# Stepwise changes to a nanobody against tRNA 2-thiouridine synthesizing protein B

The target was tRNA 2-thiouridine synthesizing protein B from Tolumonas.

Target sequence: MLHVISSSPFAQTTLQNCLEFMQSDDQLVLVQDAVIATAVDKWSSILGNREVYVLHEDLQARALKAKVGKIITMEGYVDLVVTYGSPLCW

Starting nanobody, numbered sequentially: EVQLVESGGGLVQAGGSLRLSCAASGSISRYEAVGWYRQAPGKQRVVVASILRDGKISYSNSVKGRFTISRDNAKNTVYLQMNSLKPEDTAVYYCWLLAESWAFYWGQGTQVTVSS

Modelled complex:
């Protein structure tokens, strides 16, 4: 299953809730304000080596550099949805 | 909820052209991206073309130079102009829309068959 988080983990609990809900073979995508989770020590440590996708456009718009995760473009996100089906959006 | 309805498919000889249309319920100006993907029998789905909200257009390498995606916001319609068609282009073509909520929609598809 594909999961999409758009809110900052500093503003909402949705990322934490999603991590607790996910199964080991689920896919996680961070977009919009959620991309900060890949760029700060606390959340990059929580994410660890989990396979997490992060939208390049949203990192660039916020002047952030990801410490963890696989950076994808909007086209890469569409490829994930075509591959894994409609996402659960948090 | 967004509903998408594709039309314009059919049988065409190699080298020919078709224009696909996708009518959307709701405004396509409130989307993050729109586009087309196709699926040939027994094959994986492949994204063919996309338009982002900022107007950036992308094509798969297999169709670049032959296909043109466009939109008409007044008619809530997305188009795919398909020129120089090849038998390898034979597939069901689906339009898709990525909403501002990040929800993803696609229609029932329209068959394109290219005979040699």

All structures and binding outcomes here were computed, and none was measured.

## Step 1: S50A and F104L

In the binder, S50 of CDR2 grazed target E75, and F104 of CDR3 rested on target V78 and V81. With both changed, predicted binding was essentially unchanged, and the starting design remained the incumbent. A50 packed against E75, binder S58 stopped doing so, and L104 kept both valines. Position 104 apparently did not require a ring.

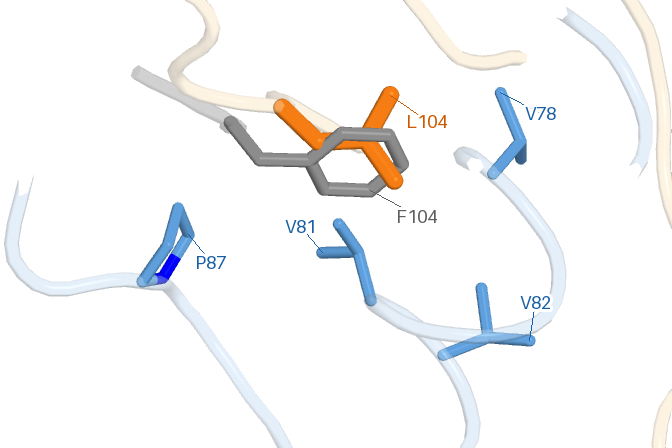
F104L beside target V78, V81, V82 and P87, with the old side chain gray, the new one orange and target residues blue. Throughout, dashed lines are the polar contacts of just the one model drawn; some don't hold up in repeat predictions, and the text doesn't count them.

## Step 2: L52T

Binder L52, in CDR2, lay against target M74. Threonine was predicted to be tolerated, without gain, and was not kept. T52 made no lasting contact, suggesting that the leucine's packing had contributed little.

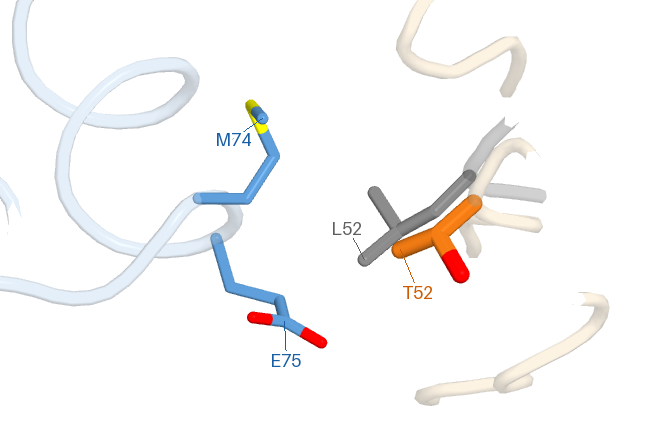
L52T near target M74 and E75.

## Step 3: L98F

L98 in the binder's CDR3 touched target Y77. The phenylalanine variant ranked worse and was dropped. It could not be placed reliably on the target, so crowding by the larger ring was only a possible explanation.

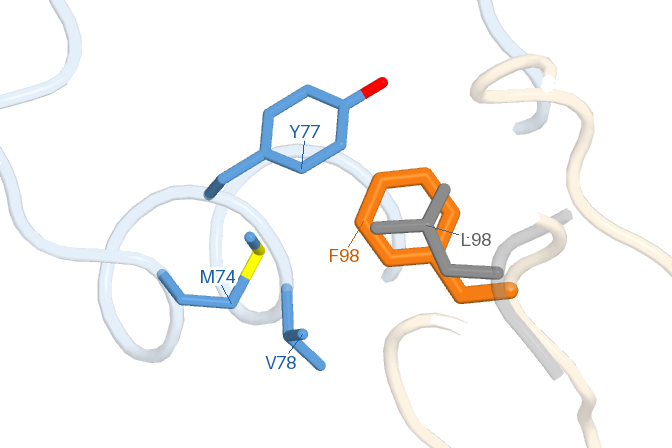
L98F with target M74, Y77 and V78.

## Step 4: L52Y

Tyrosine replaced the CDR2 leucine that met target M74. Predicted binding improved, and this design became the incumbent. Y52 covered both M74 and E75 of the target, although packing was lost between binder S58 and E75 and between binder F104 and target V78. The broad ring probably spanned this helical surface better than leucine.

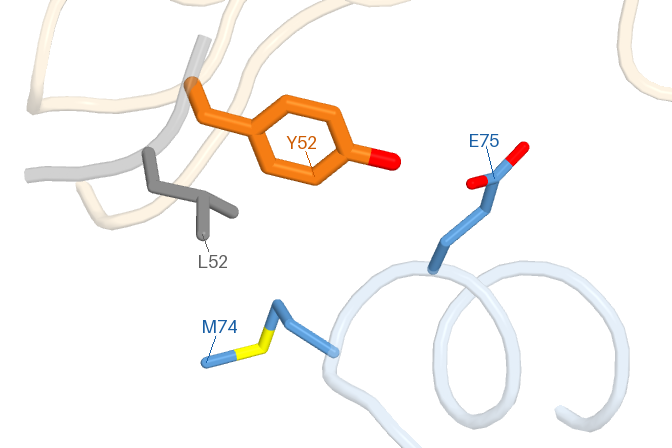
L52Y beside target M74 and E75.

## Step 5: W96I

The CDR3 residue W96 sat against target V78. Isoleucine was predicted to be damaging, so tryptophan stayed. No dependable pose emerged, but a smaller aliphatic group may have been unable to fill the space the indole occupied.

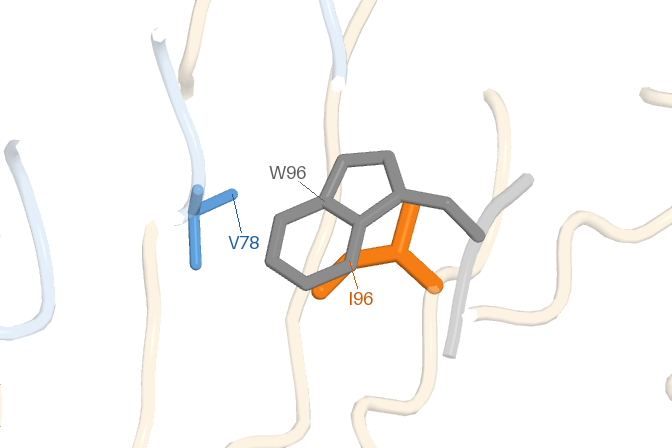
W96I next to target V78.

## Step 6: E32D and F104N

Binder E32, in CDR1, only brushed target M74, while binder F104 packed against target V81. The pair ranked far worse and was discarded. The binding geometry was uncertain. Putting a polar amide against valine was a plausible cause, though the two changes were not separated.

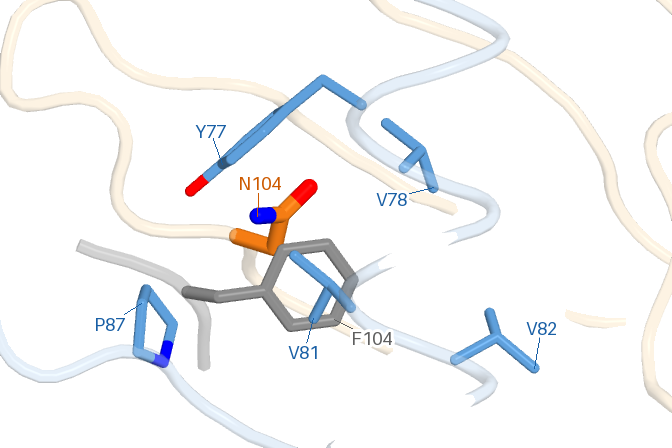
F104N among target Y77, V78, V81, V82 and P87.

## Step 7: D54S and L98V

D54 in CDR2 had no regular target partner, and L98 in CDR3 leaned on target Y77. The resulting design was expected to be a stronger binder, and both changes were carried forward.

S54 still had no partner, and V98 retained Y77. Binder A33 gained target M74, binder V47 moved from target V82 to E75 and V78, and binder W106 left target S86. The shorter valine may have let the surfaces settle together, or removing a negative charge may have suited this acidic site.

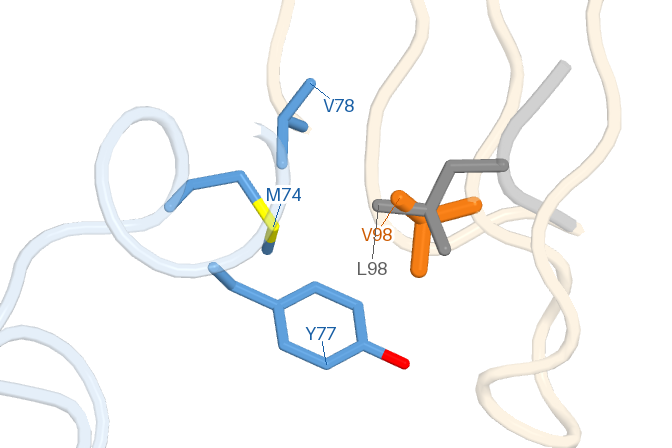
L98V with target M74, Y77 and V78.

## Step 8: V98M and F104Y

Within CDR3, V98 contacted target Y77, and F104 contacted target V78, V81 and V82. Predicted binding was greatly reduced, and the incumbent stood. There was no trustworthy pose to interpret. Extra length at 98, a hydroxyl among the valines, or both could have been responsible.

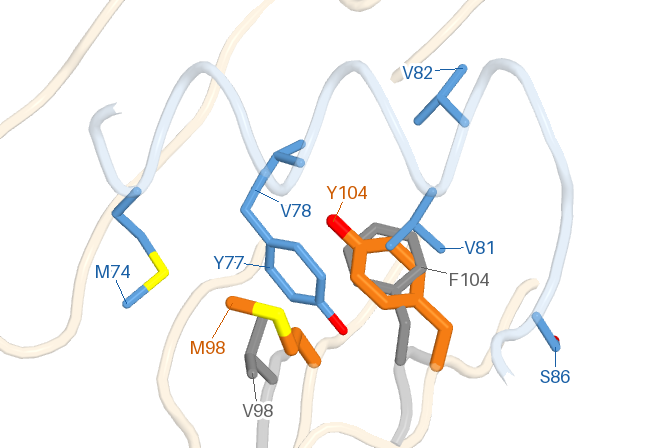
F104Y and V98M with target M74, Y77, V78, V81, V82 and S86.

## Step 9: S50Y and V98M

Binder S50 hydrogen-bonded to target E75, and binder V98 met target Y77. This combination was far inferior by the score and was set aside.

Y50 packed against target V78 and V82 and hydrogen-bonded to D79, while M98 reached target Y77, V78 and V81. However, binder A33, R45 and V47 lost their packing with target M74, V82 and E75, respectively. The larger side chains seemed to gain contacts by displacing the rest of the interface.

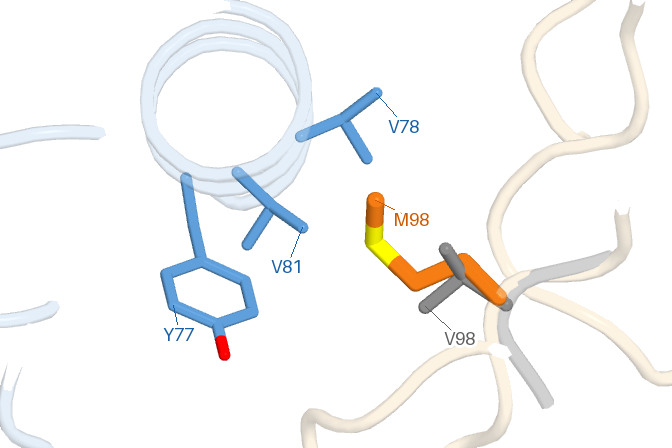
V98M near target Y77, V78 and V81, with the old binder laid onto the new pose.

## Step 10: W102Y

W102 in CDR3 nestled among target V4, V31, Q32, L55, M74 and Y77, with a backbone hydrogen bond to Y77. The tyrosine variant was expected to be a weaker binder and was not adopted. Y102 kept all of these except V4, and contacts shifted elsewhere. The larger indole probably filled this mostly hydrophobic pocket more completely.

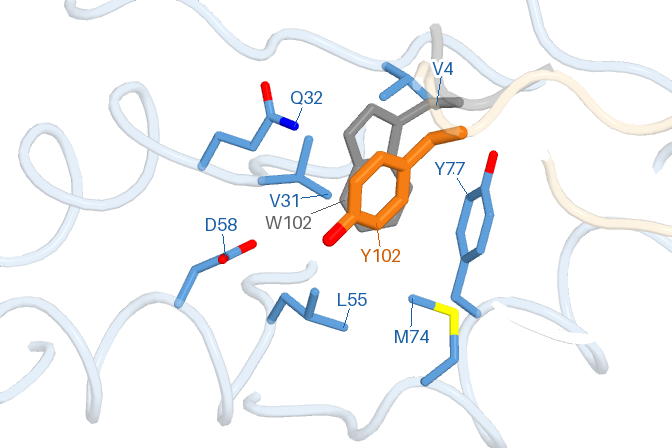
W102Y amid target V4, V31, Q32, L55, D58, M74 and Y77.

## Step 11: Y52K and F104V

Binder Y52 lay on target E57, M74 and E75, hydrogen-bonding to both glutamates, and binder F104 covered target V78, V81 and V82. The design ranked about level with the incumbent, which was retained. K52 formed a salt bridge with E75, and V104 packed against target Y77 and V81. Charge pairing may have offset the lost packing.

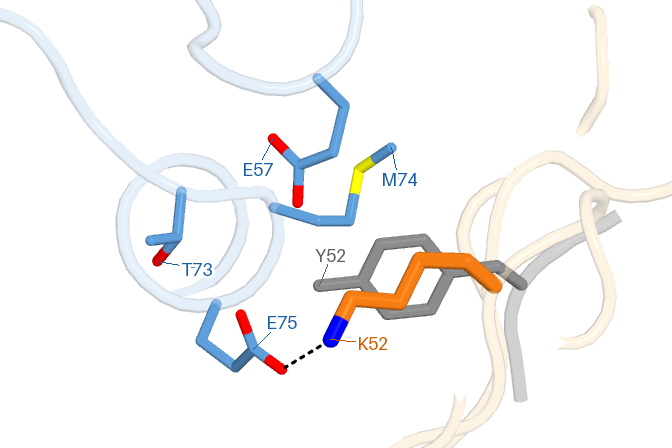
Y52K near target E57, T73, M74 and E75.

## Step 12: E100R and A103M

In CDR3, E100 made no consistent contact, and A103 scarcely reached target C89. Together the changes were predicted to be advantageous, and both entered the incumbent.

M103 packed against C89, while R100 grazed target Q32. Binder V47 regained target V82, although binder A33 left target M74, and binder V47 and S50 lost contacts with target E75. Methionine's reach toward the cysteine probably helped, and the charge reversal may also have contributed.

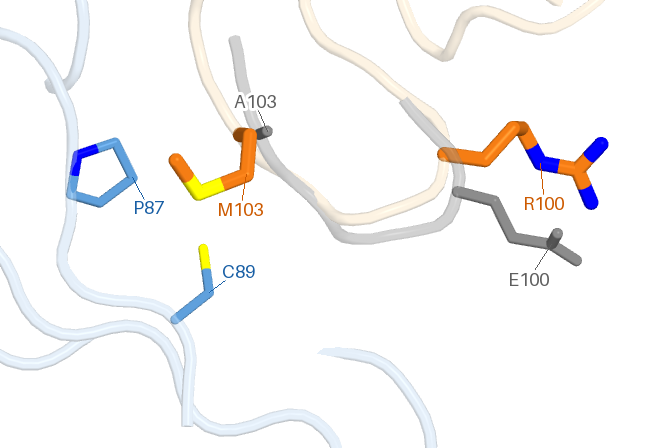
A103M and E100R with target P87 and C89.

## Step 13: M103T

Binder M103, resting on target C89, was changed alone. Threonine ranked far worse, and methionine was kept. T103 hardly reached C89, and target V82 lost both its backbone hydrogen bond from binder R45 and its packing with binder F104. A long nonpolar side chain here appeared to secure this edge of the interface.

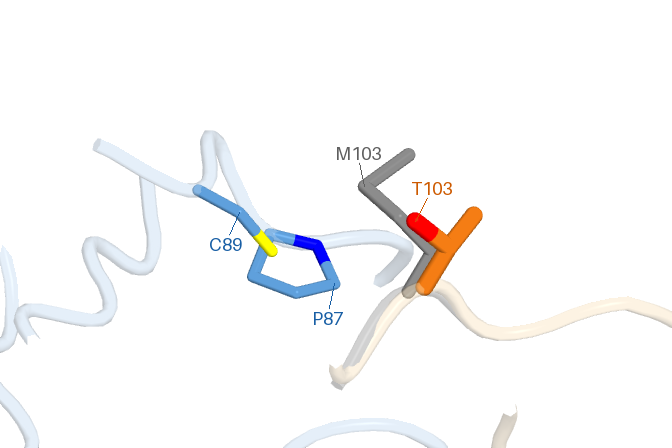
M103T beside target P87 and C89.

## Step 14: F104S

Binder F104 packed against target V81, V82 and G85 and made a backbone hydrogen bond to S86. Serine was predicted to be severely damaging and was rejected. S104 only skimmed target V81, S86 and P87, while binder W106 picked up contacts with V81, V82 and S86. These evidently could not replace hydrophobic bulk at 104, which the tolerated leucine and valine had preserved.

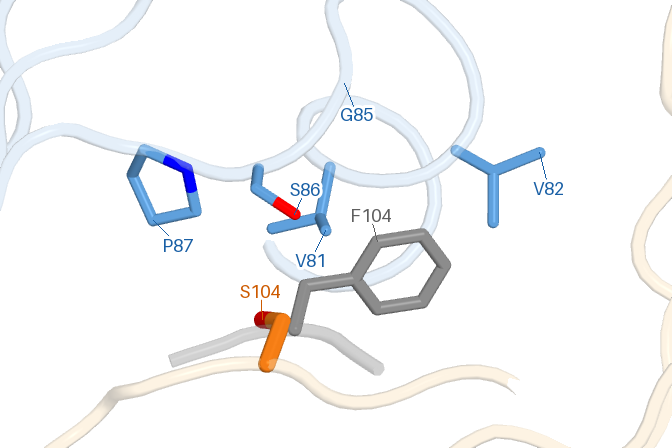
F104S with target V81, V82, G85, S86 and P87.

## Step 15: E32R

E32 in the binder's CDR1 made only glancing contact with target M74. The arginine variant was superior by the score and became the incumbent. R32 merely brushed target Q32 and M74, but binder V98 gained packing with M74, and binder W102 gained a hydrogen bond to Q32. The arginine's own contacts did not explain the gain, which may have come from overall charge or better seating of CDR3.

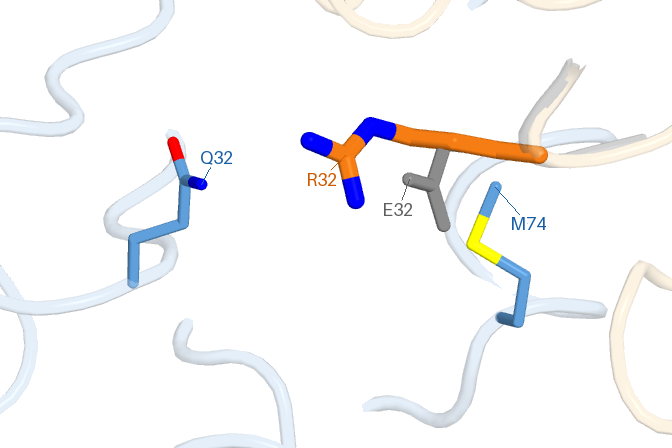
Binder change E32R near target Q32 and M74.

## Step 16: Y52R and K56R

In CDR2, Y52 covered target M74 and E75, and K56 formed a salt bridge with E75. Predicted binding was sharply reduced, so neither change was kept.

R52 paired with target E57 and E75 and touched M74, but R56 had no stable partner. Binder V47 lost target V82, and binder F104 lost its hydrogen bond to target S86. The arginines may have competed for E75, and the new salt bridges apparently did not repay these losses.

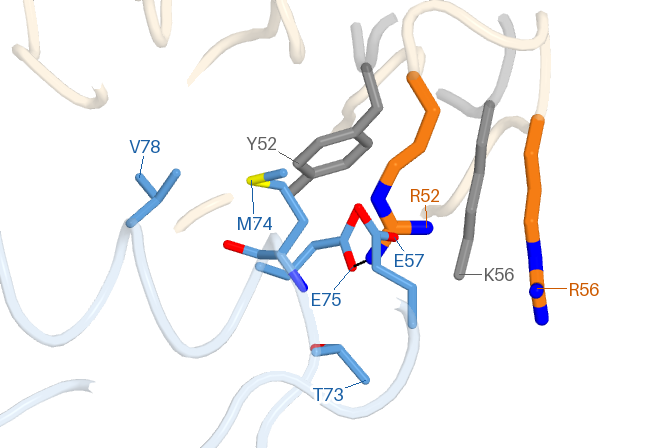
Y52R and K56R with target E57, T73, M74, E75 and V78.

## Step 17: Y52E

Glutamate replaced the CDR2 tyrosine lying across target M74 and E75. The variant was inferior by the score, leaving the incumbent in place. E52 still touched M74 but sat close to target E57, and the hydrogen bonds from binder R45 and F104 disappeared. Repulsion between like charges was a likely contributor.

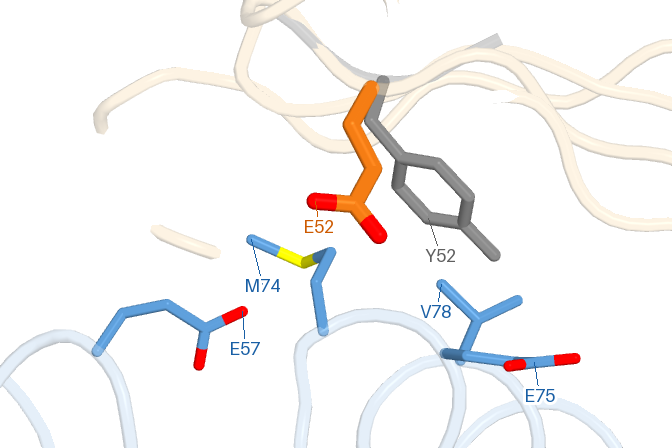
Y52E near target E57, M74, E75 and V78.

## Step 18: Y52T and W102F

Binder Y52 contacted target M74 and E75, while binder W102 filled its pocket and hydrogen-bonded to target Q32. The pair ranked worse and was not taken forward. T52 kept only M74. F102 stayed in the pocket but lost M74 and the bond to Q32, having no ring NH to donate. Either smaller side chain could have caused the decline.

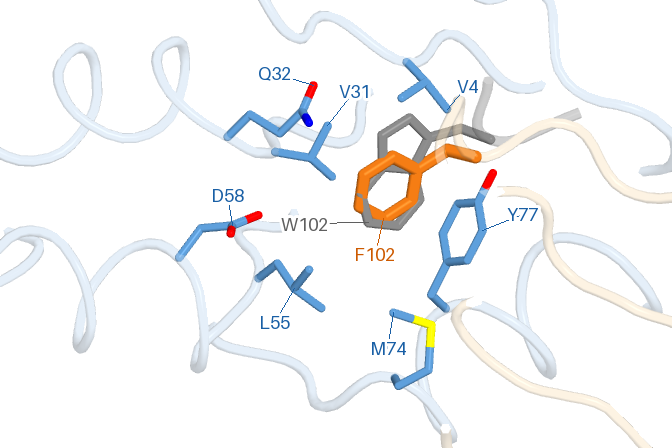
W102F amid target V4, V31, Q32, L55, D58, M74 and Y77.

## The final design

The best design came from step 15 and carried E32R, L52Y, D54S, L98V, E100R and A103M. It ranked far better than the start, and its interface was predicted with confidence.

Final sequence: EVQLVESGGGLVQAGGSLRLSCAASGSISRYRAVGWYRQAPGKQRVVVASIYRSGKISYSNSVKGRFTISRDNAKNTVYLQMNSLKPEDTAVYYCWLVARSWMFYWGQGTQVTVSS

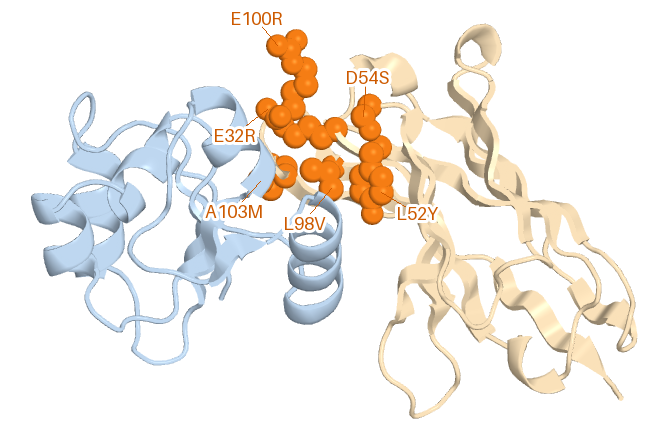
The final complex, with the target pale blue, the binder pale orange and side chains that differ from the start as orange spheres.

## What the predictions favored

CDR3 carried much of the modelled interface. The predictions favored tryptophan at 102, in the pocket lined by target V4, V31, Q32, L55, M74 and Y77, and at 96, against target V78. They also favored a compact aliphatic residue at 98 beside target Y77, methionine at 103 against target C89, and a nonpolar residue at 104 over target V81 and V82.

In CDR2, the preferred Y52 spanned target M74 and E75, while K56 paired with E75. Framework Y37, R45 and V47 gathered around target V82 but were never varied. Replacing the binder's peripheral acids with R32, S54 and R100 accompanied gains, although only E32R was tested alone.

The predictions disfavored smaller replacements at binder positions 96, 102 and 103, an acid at 52 near target E57, a bulky residue at 98, and a polar one at 104. New contacts did not pay off in steps 9 and 16, where existing ones were lost across the interface.